# Minibinder substitutions against a DUF6265 domain-containing protein

The binder covers a surface made of β-strands and their connecting loops, where long, charged side chains surround hydrophobic and aromatic ones. That surface belongs to a DUF6265 domain-containing protein from Myxococcia, and the binder is a helical minibinder of 71 residues. Every structure and binding outcome here is computed, and nothing has been measured.

Target sequence: MQLAGLLVLILAAPAAPLPDKVSQLQWLAGAWEGDDGGTWNEEVWAAPRGGLMLAYHRDTRQGRAVGFEFLRIEETPAGLVYRPLPGGHAGTDFKLVEAGPGRAVFESGLEFPRRVLYWREGETLHARIEGTRAGKPASKEWVWRPVASDRKTAR

Starting binder sequence: MKYTLEEMYAIAEEAKKNLENFKDVLEELFEENGYELYLQEAIIFAESSEEYTGEEIVQAGVDFYNKYYKQ

Computed backbone of the complex, before any changes:
Amino acid sequence: MQLAGLLVLILAAPAAPLPDKVSQLQWLAGAWEGDDGGTWNEEVWAAPRGGLMLAYHRDTRQGRAVGFEFLRIEETPAGLVYRPLPGGHAGTDFKLVEAGPGRAVFESGLEFPRRVLYWREGETLHARIEGTRAGKPASKEWVWRPVASDRKTAR
Amino acid sequence: MKYTLEEMYAIAEEAKKNLENFKDVLEELFEENGYELYLQEAIIFAESSEEYTGEEIVQAGVDFYNKYYKQ
């Protein structure tokens, strides 16, 4: 009886195929915000539609914008691709390389960021970038919550 | 008031030694030189590793400007 072989199959379950449809990233859609040491972050992902997810990111300090980017995730023949436009200008593409329930990892050829990660924990969305910079390990994480429904816009 | 790059490096390095108001000091330096939309890159760089100097942090923001906005 091959009980050890069954345990190996249970313990080493084959990796699920990577998502290749934006609908499989529905968990990322929403309006997200947080305060990171006095910098207010906002990142908004539109619902997946038509092979595309569109997004923007804005950072504000003391009532002034201090950074922004547009982002999209596209279905391509080679899989899902995360395409940031920092400051509205073309950036480097990141290919989806790892995924799980409520989790996605995108990777570029850059030293930093080499990887962009998103994952859900409860109501929160975590985002992280990581890699090396000038030969040193580098990373940054954010933890965001959905924009409160009662939050009022500035008049 | 504008700062030269050398002045920005020195001010950022001194502020880095004192954790109070470091981001606010970077903000003033970038705002006074017209770089406020590039401040977040410098902040991300500063927060991604404790090993960076004030010069490296300021230069990350300036490099972001040169790479993406001067093209």

At the start, binder helix 2 faces target R61 and R64. Helix 3 runs from target V66 toward K140 and W142, the following loop reaches target R133 and K136, and helix 4 meets target P86 and H89. Substitutions are always in the binder, and each mutant is compared with the parent, the best design up to that point.

## 1. E to F at position 31

E to F at position 31 is predicted to be beneficial. In helix 2, the glutamate lies against target R64 and forms a salt bridge with it. Phenylalanine gives up the charge pair but packs against both R64 and target V66, while binder E27 loses a hydrogen bond to target Q62. The ring probably suits the nonpolar patch formed by the valine and the arginine's stem. This mutant becomes the parent.

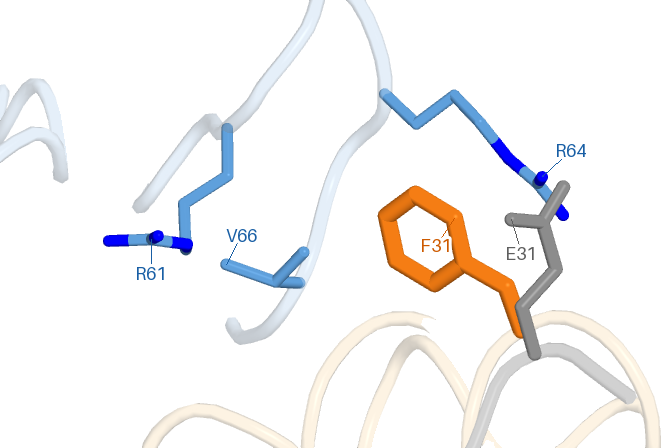
E to F at position 31 beside target R61, R64 and V66, with the old side chain gray, the new one orange and target residues blue. Here and below, any dashes link polar atoms that lie close in one sampled model; only those that persist from model to model count as bonds in the text.

## 2. E to Y at position 51, Q to K at position 59

Together, E to Y at position 51 and Q to K at position 59 are predicted to boost binding greatly. Loop residue 51 trades a salt bridge with target K136 for packing against K136 and A134, while helix 4 residue 59 has no steady contact in either form. Binder F45 moves from target R133 to F112, and binder K23 and L39 gain hydrogen bonds to the backbone of target G37 and V66, respectively. The tyrosine is the likelier cause, though it is not tested alone. Both substitutions are carried forward.

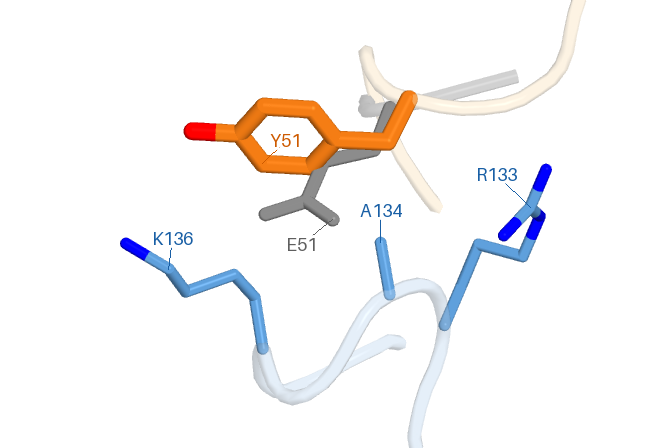
E to Y at position 51 near target R133, A134 and K136, with the old binder laid onto the new pose.

## 3. K to H at position 23, E to L at position 27, E to K at position 47

With K to H at position 23, E to L at position 27 and E to K at position 47, predicted binding is sharply reduced. No reliable bound pose emerges. In the parent, binder K23 hydrogen-bonds to target G37, and binder E27 and E47 pair with target R61 and K140. Removing both acids and setting a lysine opposite K140 may spoil the charge match, but the effects cannot be separated. The parent stays.

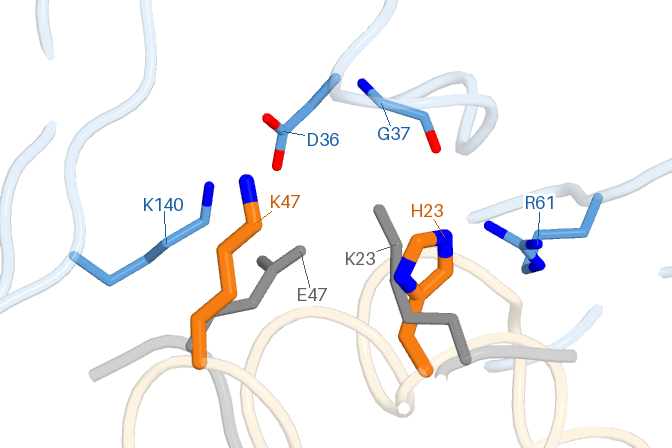
E to K at position 47 and K to H at position 23, overlaid on the parent's pose with target D36, G37, R61 and K140.

## 4. N to V at position 21

N to V at position 21 is computed to be strongly unfavorable. Neither side chain at this helix 2 position makes steady contact with the target, so direct contacts do not explain the result. The effect may be indirect, since β-branched valine fits helices poorly. Elsewhere, binder F45 slips from target F112 to R133, and binder Y51 loses target A134. The asparagine is kept.

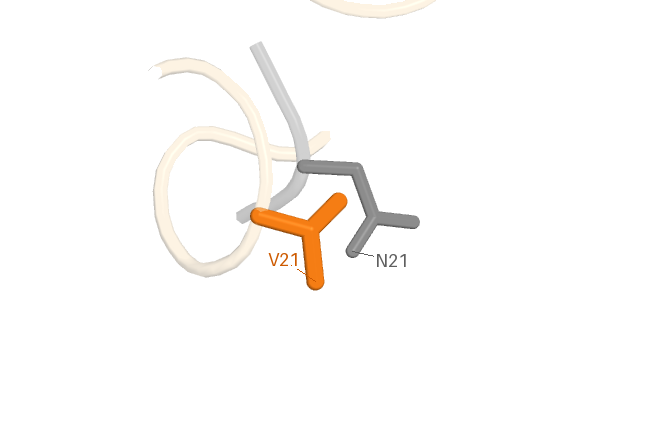
N to V at position 21, with no target residue close enough to draw.

## 5. E to L at position 47, Y to D at position 51, Y to M at position 52

For E to L at position 47, Y to D at position 51 and Y to M at position 52, the predicted effect is strongly negative. The binder cannot be placed with confidence. Leucine cannot keep the salt bridge to target K140, and the loop loses the rings that cover target R133, A134 and K136. Any of these losses could contribute, and the mutant is dropped.

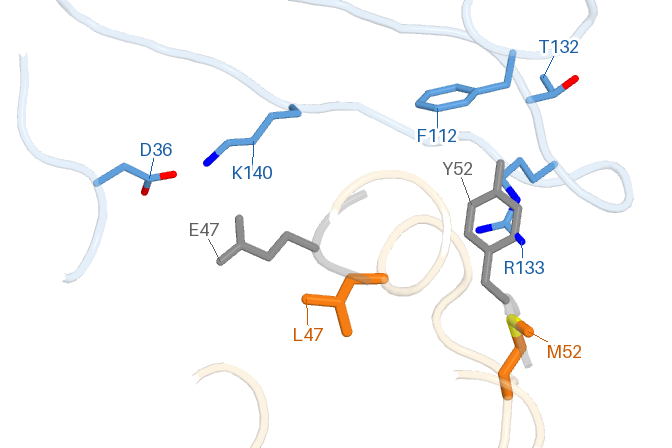
E to L at position 47 and Y to M at position 52, with target D36, F112, R133 and K140.

## 6. F to D at position 31, Y to W at position 51, E to W at position 56

F to D at position 31, Y to W at position 51 and E to W at position 56 are together predicted to be highly deleterious. The pose is too uncertain for new contacts to be read. Aspartate puts a charge where the ring meets target V66, tryptophan adds bulk beside target A134 and K136, and binder position 56 loses the acid that pairs with target R133. None is adopted.

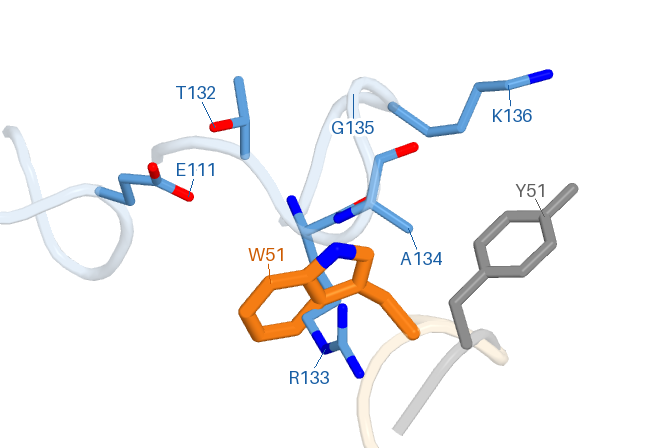
Y to W at position 51, overlaid on the parent's pose near target R133, A134 and K136.

## 7. E to D at position 27

E to D at position 27 is predicted to be neutral. The shorter acid keeps the salt bridge to target R61 and adds one to R64, while binder F31 loses contact with target V66. These changes may offset each other, and either acid seems to suit the arginine pair. The parent keeps its glutamate.

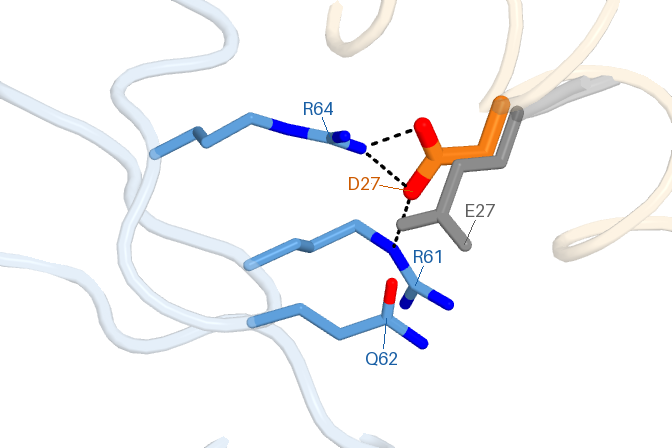
E to D at position 27 with target R61, Q62 and R64.

## 8. E to S at position 56

E to S at position 56 is predicted to diminish binding. The glutamate reaches from helix 4 to form a salt bridge with target R133, whereas the short, uncharged serine makes no steady contact. Binder F45 also shifts from target F112 to R133, and binder K23 releases target G37. The acid may help hold R133 in place, and it is retained.

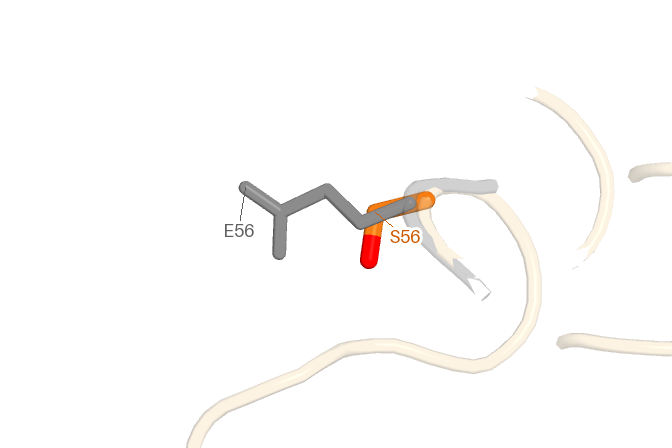
E to S at position 56, with the old binder laid onto the new pose and no target residue close enough to draw.

## 9. I to L at position 44

The predicted effect of I to L at position 44 is large and negative. Isoleucine in helix 3 rests on target W142, and leucine touches target I129 and K140 as well. However, binder F45 leaves target F112, and binder K23 loses its bond to target G37. The differently branched side chain may reseat the helix, so wider local contact need not mean a better fit. Isoleucine stays.

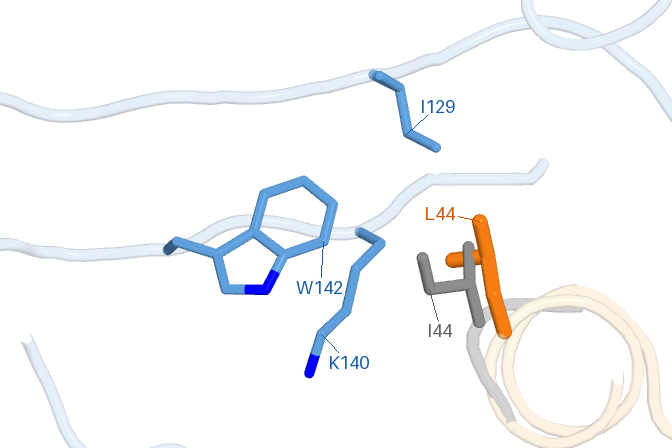
I to L at position 44 with target I129, K140 and W142.

## 10. F to R at position 31, L to P at position 39, Y to F at position 52

Combining F to R at position 31, L to P at position 39 and Y to F at position 52 is computed to be very unfavorable. No dependable pose is found. Arginine would face the like charge of target R64. Proline lacks an amide hydrogen and could break the backbone bond between binder L39 and target V66. The phenylalanine, beside target R133, cannot be judged in this company. The parent is unchanged.

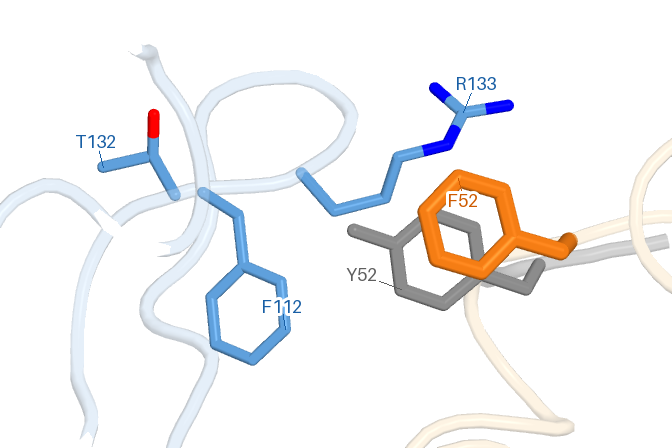
Y to F at position 52, overlaid on the parent's pose with target F112, T132 and R133.

## 11. F to W at position 31, E to K at position 36, L to V at position 37

With F to W at position 31, E to K at position 36 and L to V at position 37, predicted binding is greatly reduced. The mutant has no convincing docked position. In the parent, binder E36 only grazes the target, while binder L37 lies against target A65 and F68. Valine may fall short of that patch, tryptophan may crowd target V66, and lysine adds positive charge near target R64. All three are discarded.

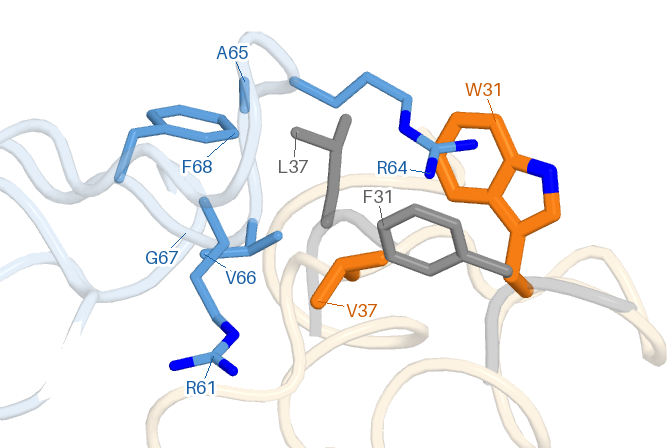
L to V at position 37 and F to W at position 31, overlaid on the parent's pose with target R64, A65, V66 and F68.

## 12. E to D at position 27, E to G at position 36

The pairing of E to D at position 27 and E to G at position 36 is predicted to be deleterious. Aspartate again bridges target R61 and R64, and glycine only brushes target A65 and V66. Binder F31 loses target V66, and binder K23 loses target G37. Because the aspartate is neutral alone, the cost probably involves the glycine, which may loosen the loop. The parent stands.

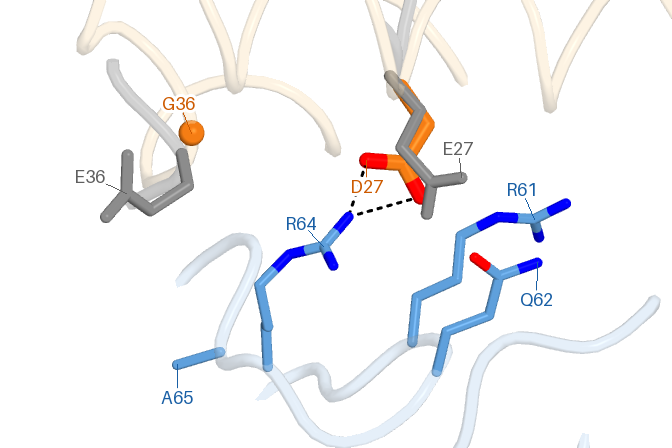
E to D at position 27 and E to G at position 36, with target R61, Q62, R64 and A65.

## 13. S to N at position 49

S to N at position 49 is predicted to diminish binding substantially. Serine, just past helix 3, sits against target R133. Asparagine instead packs on target P137 and hydrogen-bonds to its backbone, while the bonds from binder L39 to target V66 and from binder K23 to target G37 disappear. The new local bond may come at the expense of the overall seating. Serine is kept.

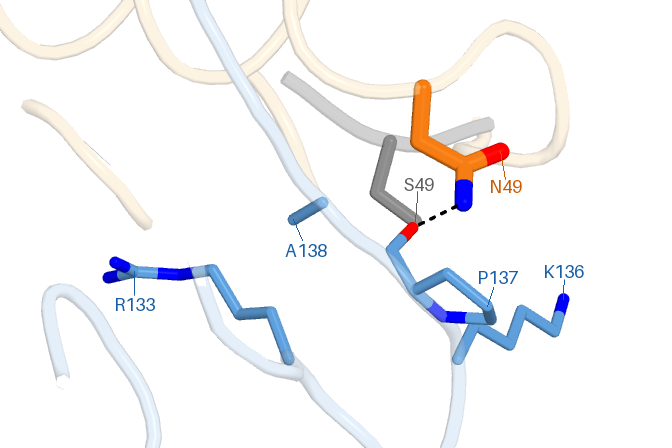
S to N at position 49 with target R133, K136, P137 and A138.

## 14. Y to F at position 52, F to L at position 64, K to N at position 67

For Y to F at position 52, F to L at position 64 and K to N at position 67, predicted binding is improved. Binder F52 keeps target R133 and adds target F112, plausibly because a ring without a hydroxyl suits that aromatic neighbor. In helix 4, leucine preserves the contact with target P86, and asparagine meets target H89, where lysine has no steady partner. The credit cannot be divided, and all three enter the parent.

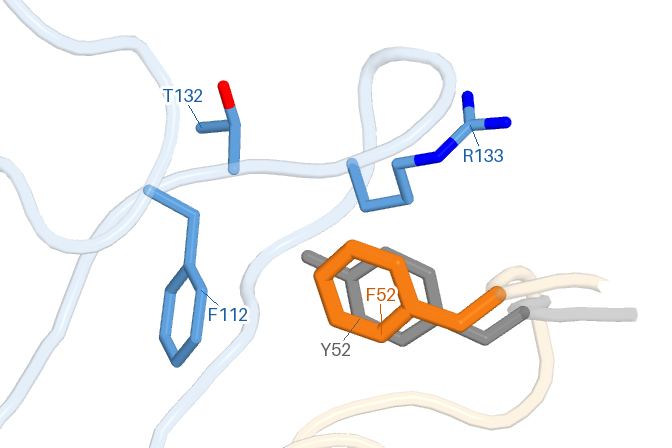
Y to F at position 52 with target F112, T132 and R133.

## 15. E to G at position 36

On its own, E to G at position 36 has a strongly negative predicted effect. In the current parent, this loop glutamate forms a salt bridge with target R64, whereas glycine makes only glancing contact with target A65 and V66. Binder K23 and Q40 also lose hydrogen bonds to target G37 and T39. Losing the bridge and loosening the loop may both matter in this background. The mutant is set aside.

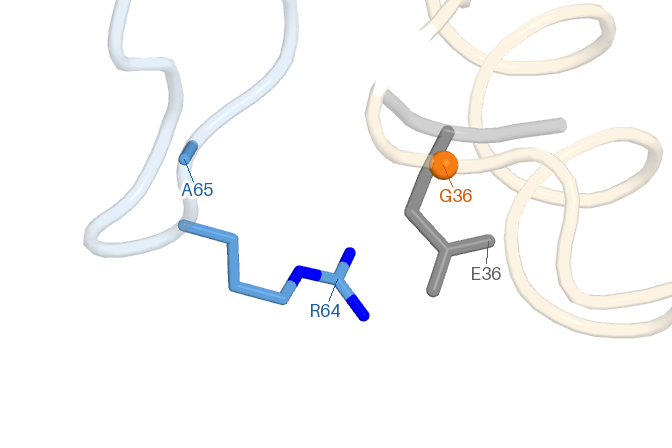
E to G at position 36 with target R64 and A65.

## 16. K to Y at position 23, E to L at position 27, E to Y at position 36

K to Y at position 23, E to L at position 27 and E to Y at position 36 are computed to be highly unfavorable as a set. The bound pose is unresolved. Binder E27 scarcely reaches target R61 in this parent, but removing it along with binder E36 strips two acids from beside the target's arginines. The lysine that bonds to target G37 goes too, so the cause is uncertain. The parent is retained.

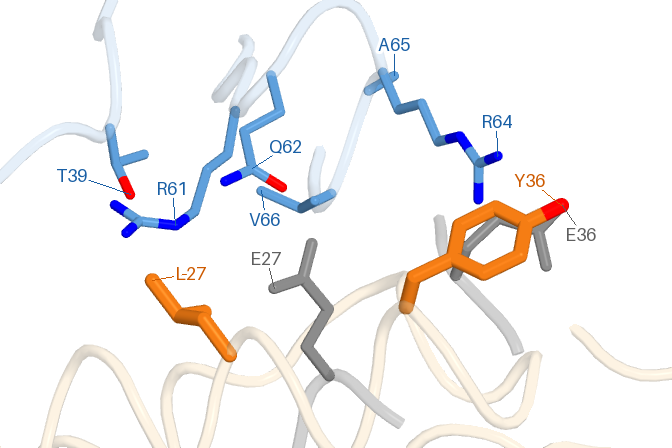
E to Y at position 36 and E to L at position 27, with target R61, Q62, R64 and V66.

## 17. I to M at position 44, E to Y at position 47

I to M at position 44 with E to Y at position 47 is predicted to be severely deleterious. No trustworthy complex results. Flexible methionine replaces the isoleucine resting on target W142, and tyrosine cannot form the salt bridge to target K140. Either could unsettle helix 3, and neither is kept.

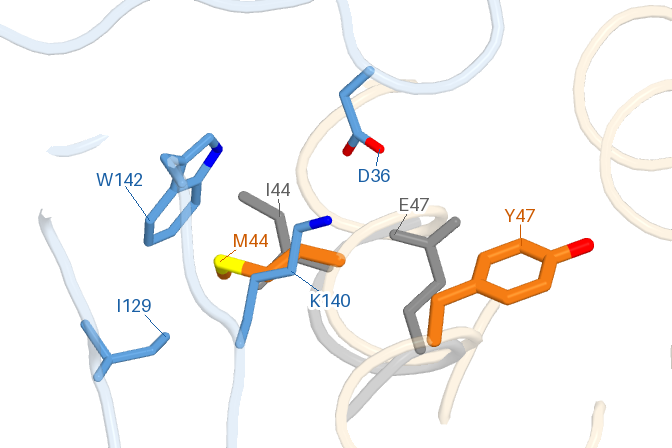
I to M at position 44 and E to Y at position 47, with target D36, I129, K140 and W142.

## 18. F to A at position 22, E to G at position 36, E to P at position 50

The combination of F to A at position 22, E to G at position 36 and E to P at position 50 is computed to be favorable. Binder positions 22 and 50 make no steady target contact before or after. Glycine again gives up the bridge to target R64, but binder E27 now pairs with R64 and hydrogen-bonds to target Q62, while binder D24 pairs with target R61.

Since the glycine alone is strongly unfavorable in the same parent, the gain depends on one or both of its companions. Alanine may let helix 2 settle differently, and proline may stiffen the loop after helix 3. This mutant becomes the parent.

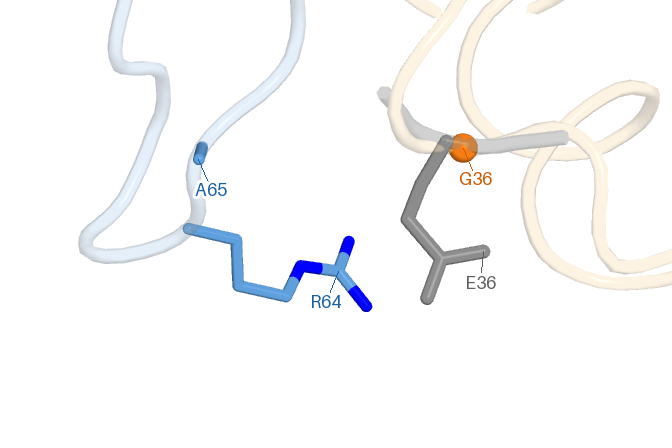
E to G at position 36 beside target R64 and A65.

## 19. Y to R at position 38, E to D at position 47

With Y to R at position 38 and E to D at position 47, predicted binding is much reduced. Tyrosine packs against target F68, whereas arginine only skims target V66. Aspartate still touches target K140 but loses the salt bridge, perhaps because it is too short. The binder shifts, giving up contacts with target G37 and P86. Neither substitution is carried forward.

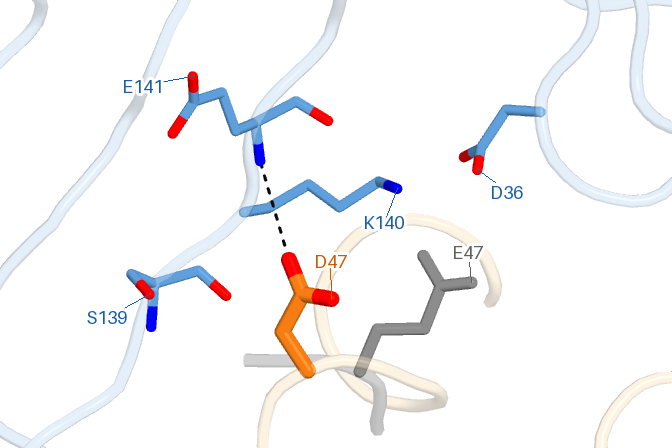
E to D at position 47 with target D36, S139, K140 and E141.

## The best design and what the target favors

The best design is mutant 18, which also carries the substitutions of mutants 1, 2 and 14. Its predicted binding is greatly improved over the start, and its interface is modelled with confidence.

Final binder sequence: MKYTLEEMYAIAEEAKKNLENAKDVLEELFFENGYGLYLQEAIIFAESSPYFTGEEIVKAGVDLYNNYYKQ

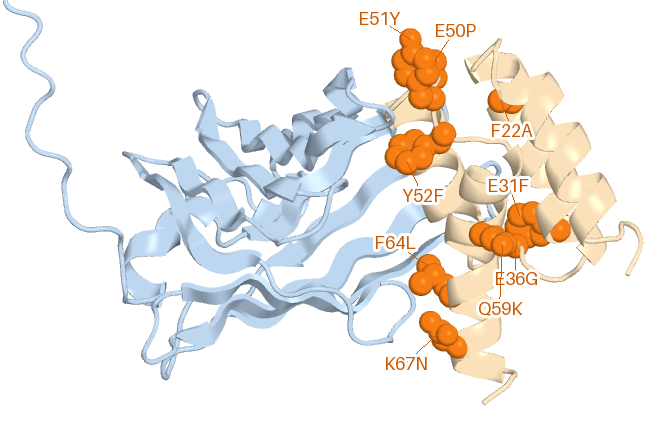
The final complex, with the target pale blue, the binder pale orange and side chains that differ from the start as orange spheres.

The predictions favor acids opposite the target's basic residues: binder D24 and E27 at target R61 and R64, binder E47 at target K140, and binder E56 at target R133. Aspartate is tolerated at position 27. Every mutant that replaces binder E47 fares much worse, though always alongside other substitutions.

They also favor rings on the nonpolar patches, with binder F31 over target R64 and V66, binder F45 and F52 on target F112, and binder Y51 along target A134 and K136. Binder L37 and Y38 cover target F68, binder L64 rests on target P86, and binder N67 and Y68 meet target H89. Isoleucine is preferred to leucine at position 44, and serine to asparagine at position 49. Backbone bonds from binder L39 and Q40 to target V66, and from binder S48 to target S139, tie down helix 3.

The changes to avoid are valine at position 21, loss of the acid at position 56, and glycine at position 36 without its companion substitutions. Loss of the contact between binder K23 and target G37, or between binder F45 and target F112, often accompanies weaker predicted binding, so a new local contact is best judged by what it displaces elsewhere.